# Fitting a nanobody to the loops of an enamine/imine deaminase

How does a binder hold a site made of loops, where greasy side chains, acidic groups and bare backbone lie side by side? Each needs a different partner. This is the problem posed by the enamine/imine deaminase of Mycolicibacterium neoaurum, and our binder is a nanobody.

Target sequence: MTTVNPAAIAPPMGAFSHVAILPHTSTAAYISGQIGADVTGELVSENCYEQTLQAFANIEAIVSHLDVDPSAIVKLLTLVVGTDGFTEFARARDEVFRRWYPTGRYPAHSAATVSELAAPGLKVEIEAVVALPR

Starting nanobody: QVQLQESGGGLVQAGGSLRLSCAASGSIEDAKVVGWYRQAPGKQRELVAAILNDDRTLYANSVKGRFTISRDNAANTVYLQMNSLKPEDTAVYYCNVVRKRDGYRGDHYWGQGTQVTVSS

Here is the predicted structure of the unmutated complex.
């Protein structure tokens, strides 16, 4: 993917790029929001930090199944529950992104806090858009 | 509340086989997950094999092709057939049943464990 941070706006204040461009010859794949549940469908923790690590692991497994790696992710959207949830999300994200994006070329990313997610105990949900080569 | 009792562990030489059984005191038909975990000394408990509520089976990579999980709902029993055993399979094996509580959360029931020791 190609990332762009236009000089006409403030530089990114976090682990994201302002723009991520899908390669001309790519197909976009849309990954449904991933939560902190493992392969057995069990929520791994009540803790947002651990749920975030699992949600990203699920995304990594999905992109691997599609024969690409996390560098093919062009967009993320993250929803986090609770007053302190974003801090725990950010800590887990930074751990994962040190491995996924060692050069600091990040996908586009929107993140927000919400009152609740679709089922009891969910603390984070992360959806992704992925570029698949033709 | 479900009580679980494992049996079938023991000492076996490398390359041998064992079959573990887990008898449940109540129905396991509606369980969210039934499975086997193991714990070697100084290690964390790890998933070995599971049957999900849609009958898919999961196996740890280290046991794929050697172990087979099955269940008999009429007998409320879960089985683990362990073939081609290796010294690295030495551990206490625990039966696990998960009943759905709400959403993605479950109530976990564990057996007391059965020792499997694989000698060189």
């Amino acid at each position: 993917m190609t990332t762009v941070n236009p000089a006409a706006i403030a530089p990114p204040m976090g682990a994201f790029s302002h723009v991520a461009i899908l390669p001309h010859t790519s197909t976009a794949a849309y990954i449904s929001g991933q939560i902190g549940a493992d392969v057995t469908g069990e929520l791994v923790s009540e803790n947002c930090y651990e749920q975030t690590l699992q949600a990203f692991a699920n995304i990594e497994a999905i992109v691997s199944h599609l024969d690409v790696d996390p560098s093919a992710i062009v967009k993320l959207l993250t929803l986090v529950v609770g007053t302190d949830g974003f801090t725990e999300f950010a800590r887990a994200r930074d751990e994962v992104f040190r491995r996924w994006y060692p050069t600091g070329r990040y996908p586009a990313h929107s993140a927000a806090t919400v009152s609740e997610l679709a089922a009891p105990g969910l603390k984070v949900e992360i959806e992704a858009v992925v570029a698949l080569p033709r | 509340q479900v009580q679980l009792q494992e049996s079938g562990g023991g000492l076996v030489q490398a390359g041998g086989s064992l079959r573990l059984s887990c008898a449940a005191s109540g129905s396991i038909e509606d369980a969210k997950v039934v499975g086997w975990y193991r714990q070697a000394p100084g290690k964390q408990r790890e998933l070995v094999a599971a049957i999900l509520n849609d009958d898919r089976t999961l196996y740890a990579n280290s046991v794929k092709g050697r172990f087979t999980i099955s269940r008999d709902n009429a007998a409320n029993t879960v089985y683990l057939q362990m073939n081609s055993l290796k010294p690295e399979d030495t551990a206490v094996y625990y039966c696990n049943v998960v009943r759905k509580r709400d959403g993605y959360r479950g109530d976990h029931y564990w057996g007391q464990g059965t020792q499997v020791t694989v000698s060189s």

Numbering is sequential along each chain, rather than by an antibody scheme. All structures and outcomes here are computed, not measured, and may be mistaken.

The target offers nonpolar Ile35, Val39, Leu43, Ala119, Pro120 and Leu122, polar Thr40, and acidic Glu42 and Glu46. The nanobody meets them with its three binding loops, CDR1 to CDR3. Its Lys32, in CDR1, forms a salt bridge with target Glu42 and hydrogen-bonds to the backbone of target Gly41. Each round edits the running best and is compared with it.

## Round 1

Problem: What happens when the binder's Leu52, in CDR2, changes to Asn?

Solution: The variant ranks worse. Leucine packs against target Thr40, and the smaller, polar asparagine may give up that contact. With no reliable pose for the variant, we cannot check.

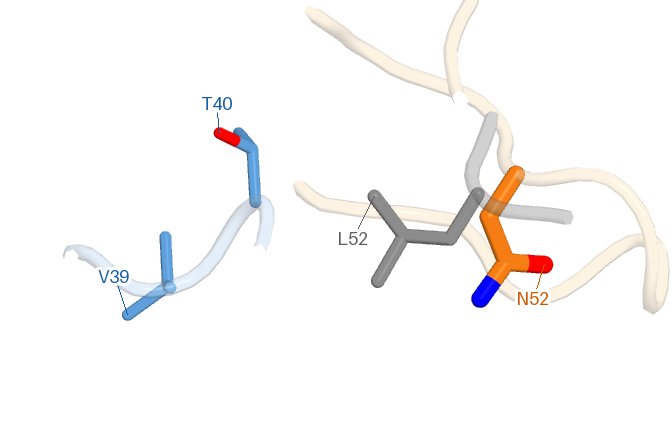
Leu52 to Asn, overlaid on the earlier pose near Val39 and Thr40, with the old side chain gray, the new one orange and target residues blue. Each close-up shows one of several predicted models, with close polar atoms joined by dashes; only those that persist from model to model count as bonds in the text.

## Round 2

Problem: How do Leu52 to Phe and, in CDR3, Tyr104 to His fare together?

Solution: Predicted binding is reduced, and the binder's placement becomes uncertain. Tyr104 lies against target Ile35, Ala119 and Leu122 and makes a backbone-to-backbone hydrogen bond with target Leu43. Histidine may cover that patch poorly, or phenylalanine may crowd target Thr40.

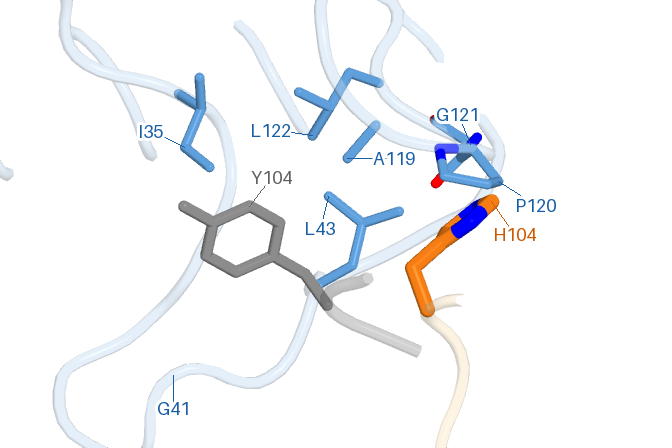
Tyr104 to His, overlaid on the earlier pose near target Ile35, Leu43, Ala119 and Leu122.

## Round 3

Problem: What follows from Leu58 to Ile in CDR2, with Asp102 to Phe, Tyr104 to Phe and Arg105 to Tyr in CDR3?

Solution: Predicted affinity decreases, and no dependable pose emerges. Originally Leu58 touches target Val39, Asp102 and Arg105 touch target Pro120, and Arg105 pairs with target Glu46. Tyrosine cannot form that salt bridge, but no single edit can be blamed.

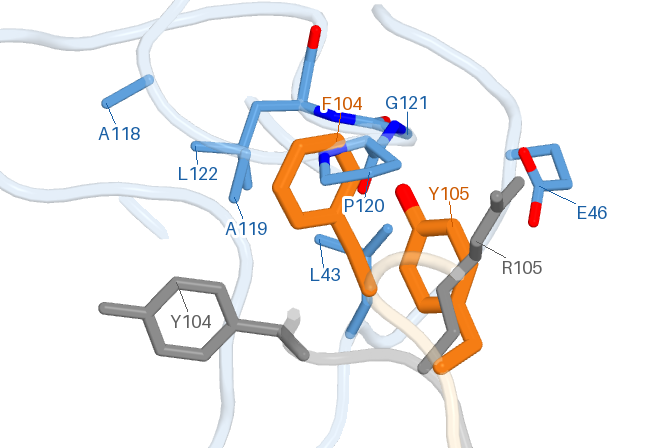
Arg105 to Tyr and Tyr104 to Phe, overlaid on the earlier pose near target Leu43, Glu46, Pro120 and Leu122.

## Round 4

Problem: What does Asp30 to Ser do in CDR1?

Solution: It ranks better and joins the running best. Neither residue keeps steady contact with the target, though binder Arg101 gains a salt bridge to target Glu46. Removing a negative charge may help the approach to an acidic site.

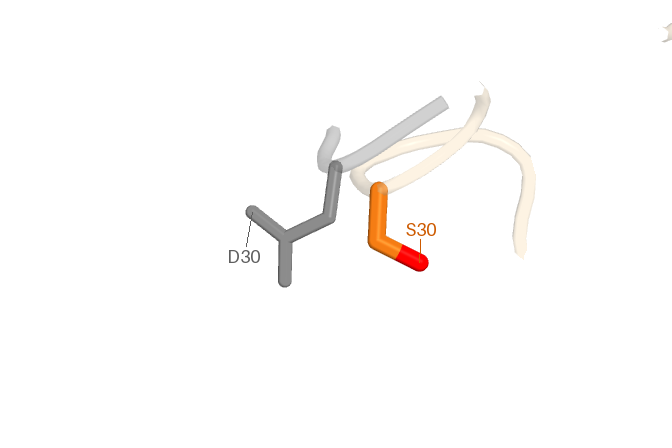
Asp30 to Ser, with no target residue near enough to draw.

## Round 5

Problem: How does the design respond to Val98 to Ile in CDR3?

Solution: Predicted binding is essentially unchanged, so valine stays. Both side chains rest against target Glu42. Elsewhere, the binder loses contacts from Leu58 to target Thr40 and Arg105 to target Leu43, plus the Arg101 salt bridge, at no evident net cost.

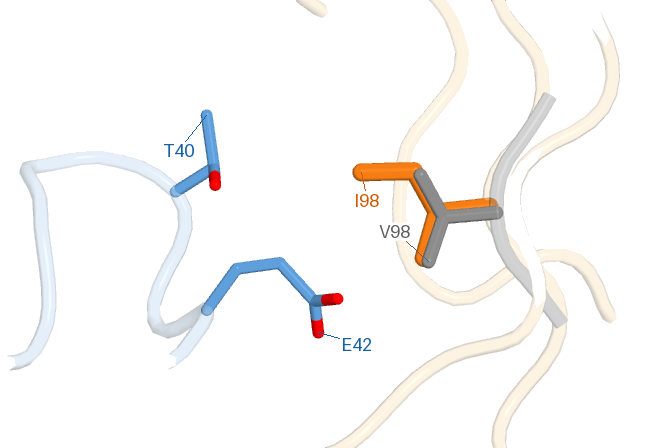
Val98 to Ile beside target Thr40 and Glu42.

## Round 6

Problem: What is the effect of Asp102 to Glu in CDR3?

Solution: Predicted affinity decreases sharply. Aspartate sits against target Pro120, whereas the glutamate variant has no trustworthy pose. The charge is the same and the side chain only one carbon longer, so the contacts leave this drop unexplained.

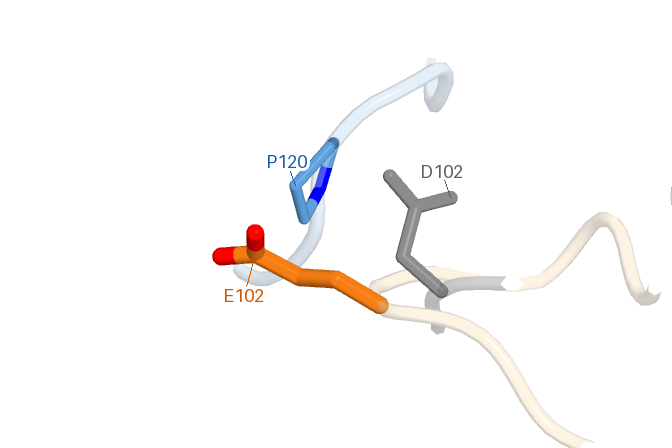
Asp102 to Glu beside target Pro120.

## Round 7

Problem: Where does Leu58 to Pro, in CDR2, leave the design?

Solution: Predicted binding is improved, and proline is carried forward. Leucine touches target Val39 and Thr40, while proline touches only Val39. The Arg101 salt bridge and Arg105's contact with target Leu43 also disappear. The gain may therefore come from proline restraining the backbone.

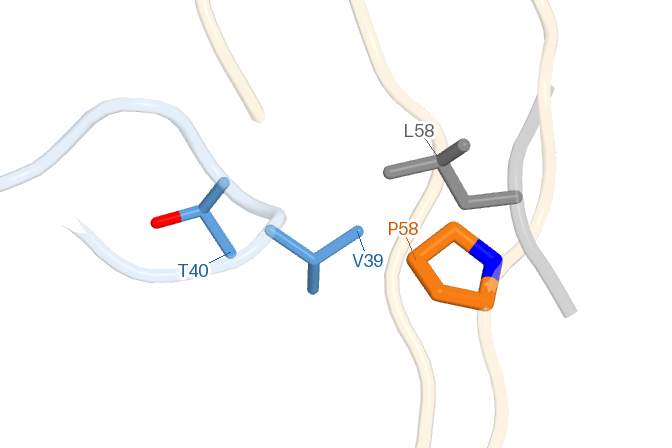
Leu58 to Pro beside target Val39 and Thr40.

## Round 8

Problem: What if Leu52 to Phe accompanies Gly106 to Glu in CDR3?

Solution: The pair ranks far worse, with no settled pose. Gly106 hydrogen-bonds through its backbone to target Glu42, so a glutamate here could put like charges together. Phenylalanine beside target Thr40 may also contribute.

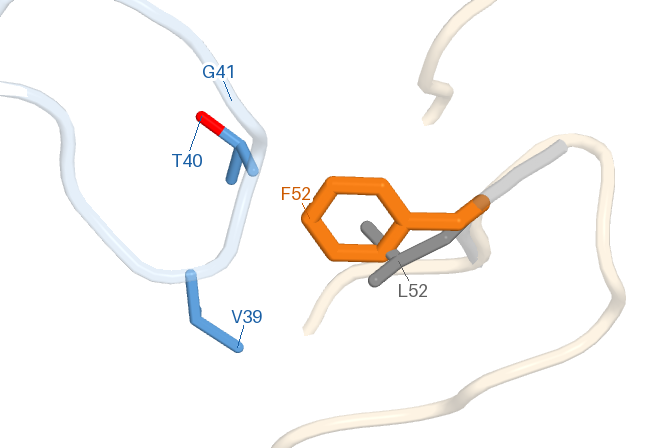
Leu52 to Phe, overlaid on the earlier pose near target Val39, Thr40 and Gly41.

## Round 9

Problem: How does Tyr104 to Ile perform?

Solution: Predicted binding is greatly reduced, and the binder cannot be placed reliably. In the running best, tyrosine spans target Ile35, Leu43, Ala119 and Leu122. Isoleucine is nonpolar but shorter and branched, which suggests that reach and shape matter here.

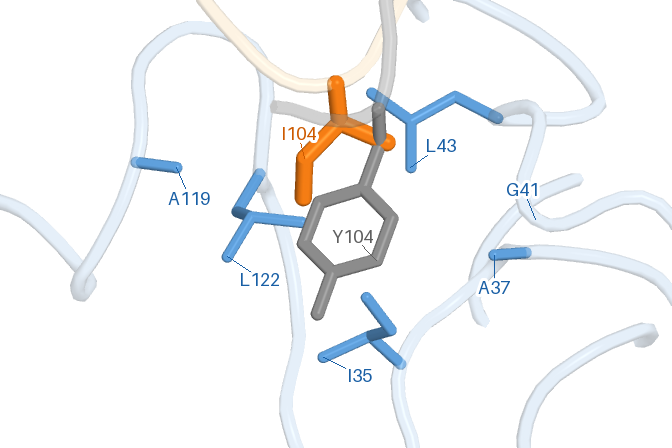
Tyr104 to Ile among target Ile35, Leu43, Ala119 and Leu122.

## Round 10

Problem: What does Leu52 to Asn do in the present running best?

Solution: It ranks about the same, and leucine remains. Packing on target Thr40 gives way to a hydrogen bond with the backbone of target Val39, apparently an even trade. The contrast with round 1 suggests that the binder's Ser30, Pro58 or both alter what this position tolerates.

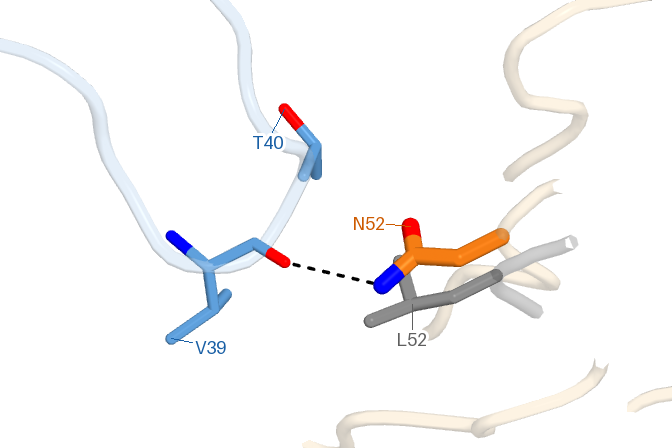
Leu52 to Asn beside target Val39 and Thr40.

## Round 11

Problem: What comes of Gly106 to Leu alone?

Solution: Predicted affinity decreases steeply, and no convincing pose remains. Leucine is uncharged, so repulsion cannot explain both this and round 8. More likely, a bulky side chain keeps this stretch of backbone from reaching target Glu42.

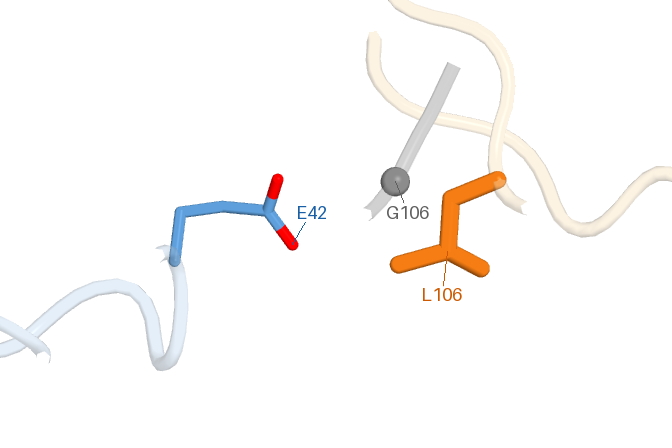
Gly106 to Leu, overlaid on the earlier pose near target Glu42.

## Round 12

Problem: How does His108 to Arg, in CDR3, affect the design?

Solution: This variant ranks far worse. Histidine both lies against target Glu42 and hydrogen-bonds to it, while arginine leaves the pose in doubt. A positive charge seems a natural partner for glutamate, but the longer side chain may not fit.

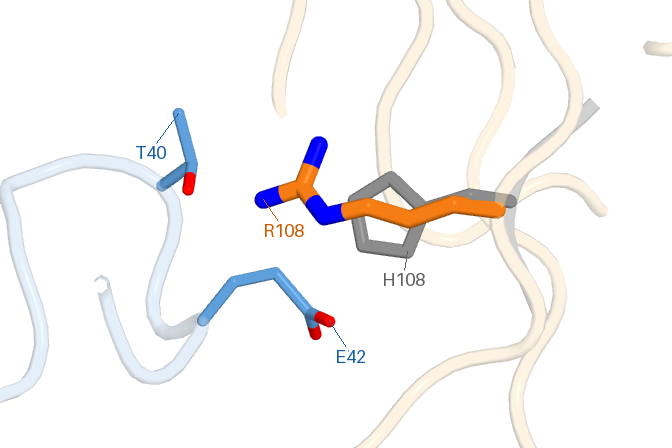
His108 to Arg beside target Thr40 and Glu42.

## Round 13

Problem: What happens when Leu52 to Asn is combined with Lys100 to Pro in CDR3?

Solution: Predicted affinity increases, and both edits are kept. Asn52 again bonds to the backbone of target Val39. Binder Leu47 gains contact with target Thr40, and Arg105 regains target Leu43 but loses its bridge to Glu46. Since Asn52 alone is neutral in round 10, proline appears to make the difference. Neither residue at position 100 steadily touches the target, so loop stiffening is a plausible reason.

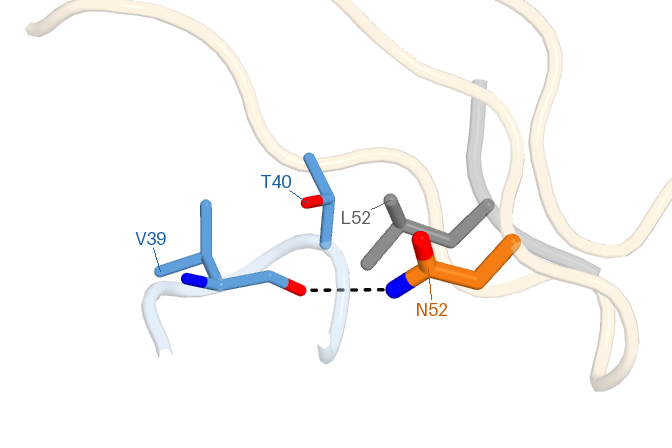
Leu52 to Asn beside target Val39 and Thr40.

## Round 14

Problem: What results from Val33 to Ala in CDR1, with Val98 to Ile, Asp102 to Glu and Gly103 to Pro in CDR3?

Solution: The set ranks better and becomes the running best. Ala33, Ile98 and Glu102 keep their predecessors' contacts with target Thr40, Glu42 and Pro120, respectively. Pro103 touches target Ala119, where glycine has no steady contact. Arg105 trades target Leu43 for the Glu46 salt bridge, while Lys32 stops packing on target Glu42 and Leu47 leaves target Thr40.

No edit can take sole credit. Glu102, so costly in round 6, is tolerated here, perhaps because the nearby prolines reshape the loop.

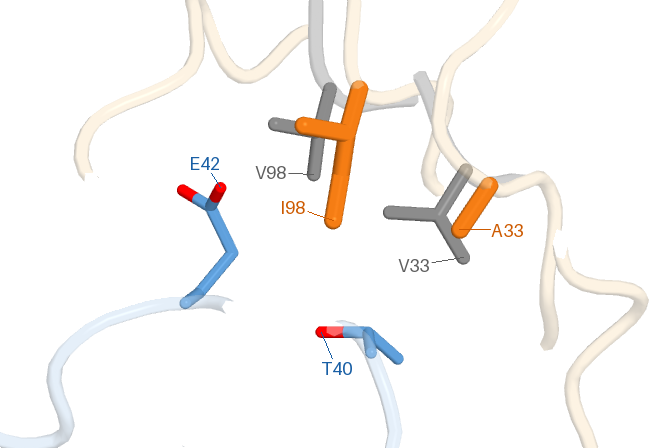
Val98 to Ile and Val33 to Ala beside target Thr40 and Glu42.

## Round 15

Problem: What does Tyr104 to Pro do?

Solution: Predicted binding is much reduced. Proline keeps the backbone hydrogen bond with target Leu43 and still touches Leu43 and Leu122, but misses target Ile35 and Ala119. Binder Pro103 also loses Ala119, although Lys32 regains packing on target Glu42. The small ring apparently cannot replace tyrosine's broad one.

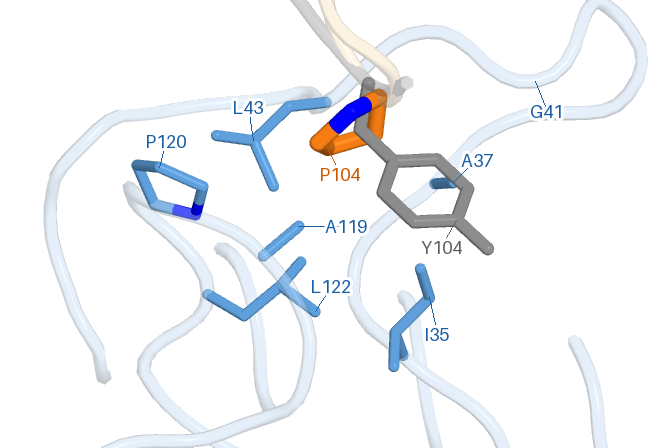
Tyr104 to Pro among target Ile35, Leu43, Ala119 and Leu122.

## What the target wants

The best design overall comes from round 14. It ranks far better than the start and has a confidently predicted interface.

Final nanobody: QVQLQESGGGLVQAGGSLRLSCAASGSIESAKAVGWYRQAPGKQRELVAAINNDDRTPYANSVKGRFTISRDNAANTVYLQMNSLKPEDTAVYYCNVIRPREPYRGDHYWGQGTQVTVSS

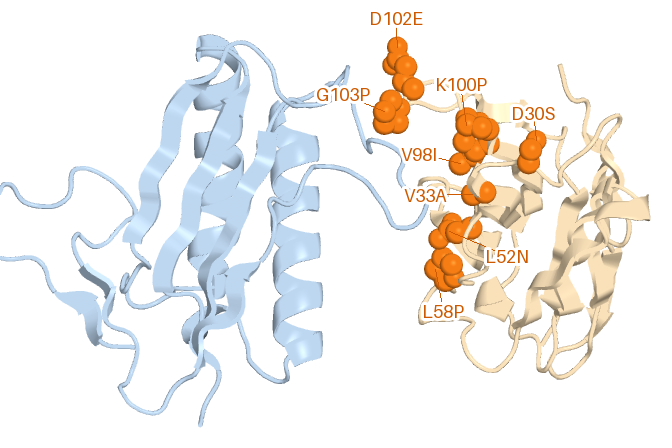
The final complex, with the target pale blue, the binder pale orange and side chains that differ from the start as orange spheres.

The predictions favor tyrosine at binder position 104, covering target Ile35, Leu43, Ala119 and Leu122. Around target Glu42 they favor the binder's Lys32 for charge, Gly106 for a close backbone approach, His108 for a compact hydrogen bond, and valine or isoleucine at 98 for packing. Binder Arg105 supplies a salt bridge to target Glu46, though that bridge appears dispensable.

At target Val39 and Thr40, the favored partners are modest in size: Ala33, Asn52 and Pro58. Away from the contacts, serine at 30 and proline at 100 are preferred, while Glu102 and Pro103, against target Pro120 and Ala119, are supported only as part of a set.

The predictions argue against smaller side chains at binder position 104, bulk at 106, arginine at 108, and carrying an edit into a new sequence without testing it again.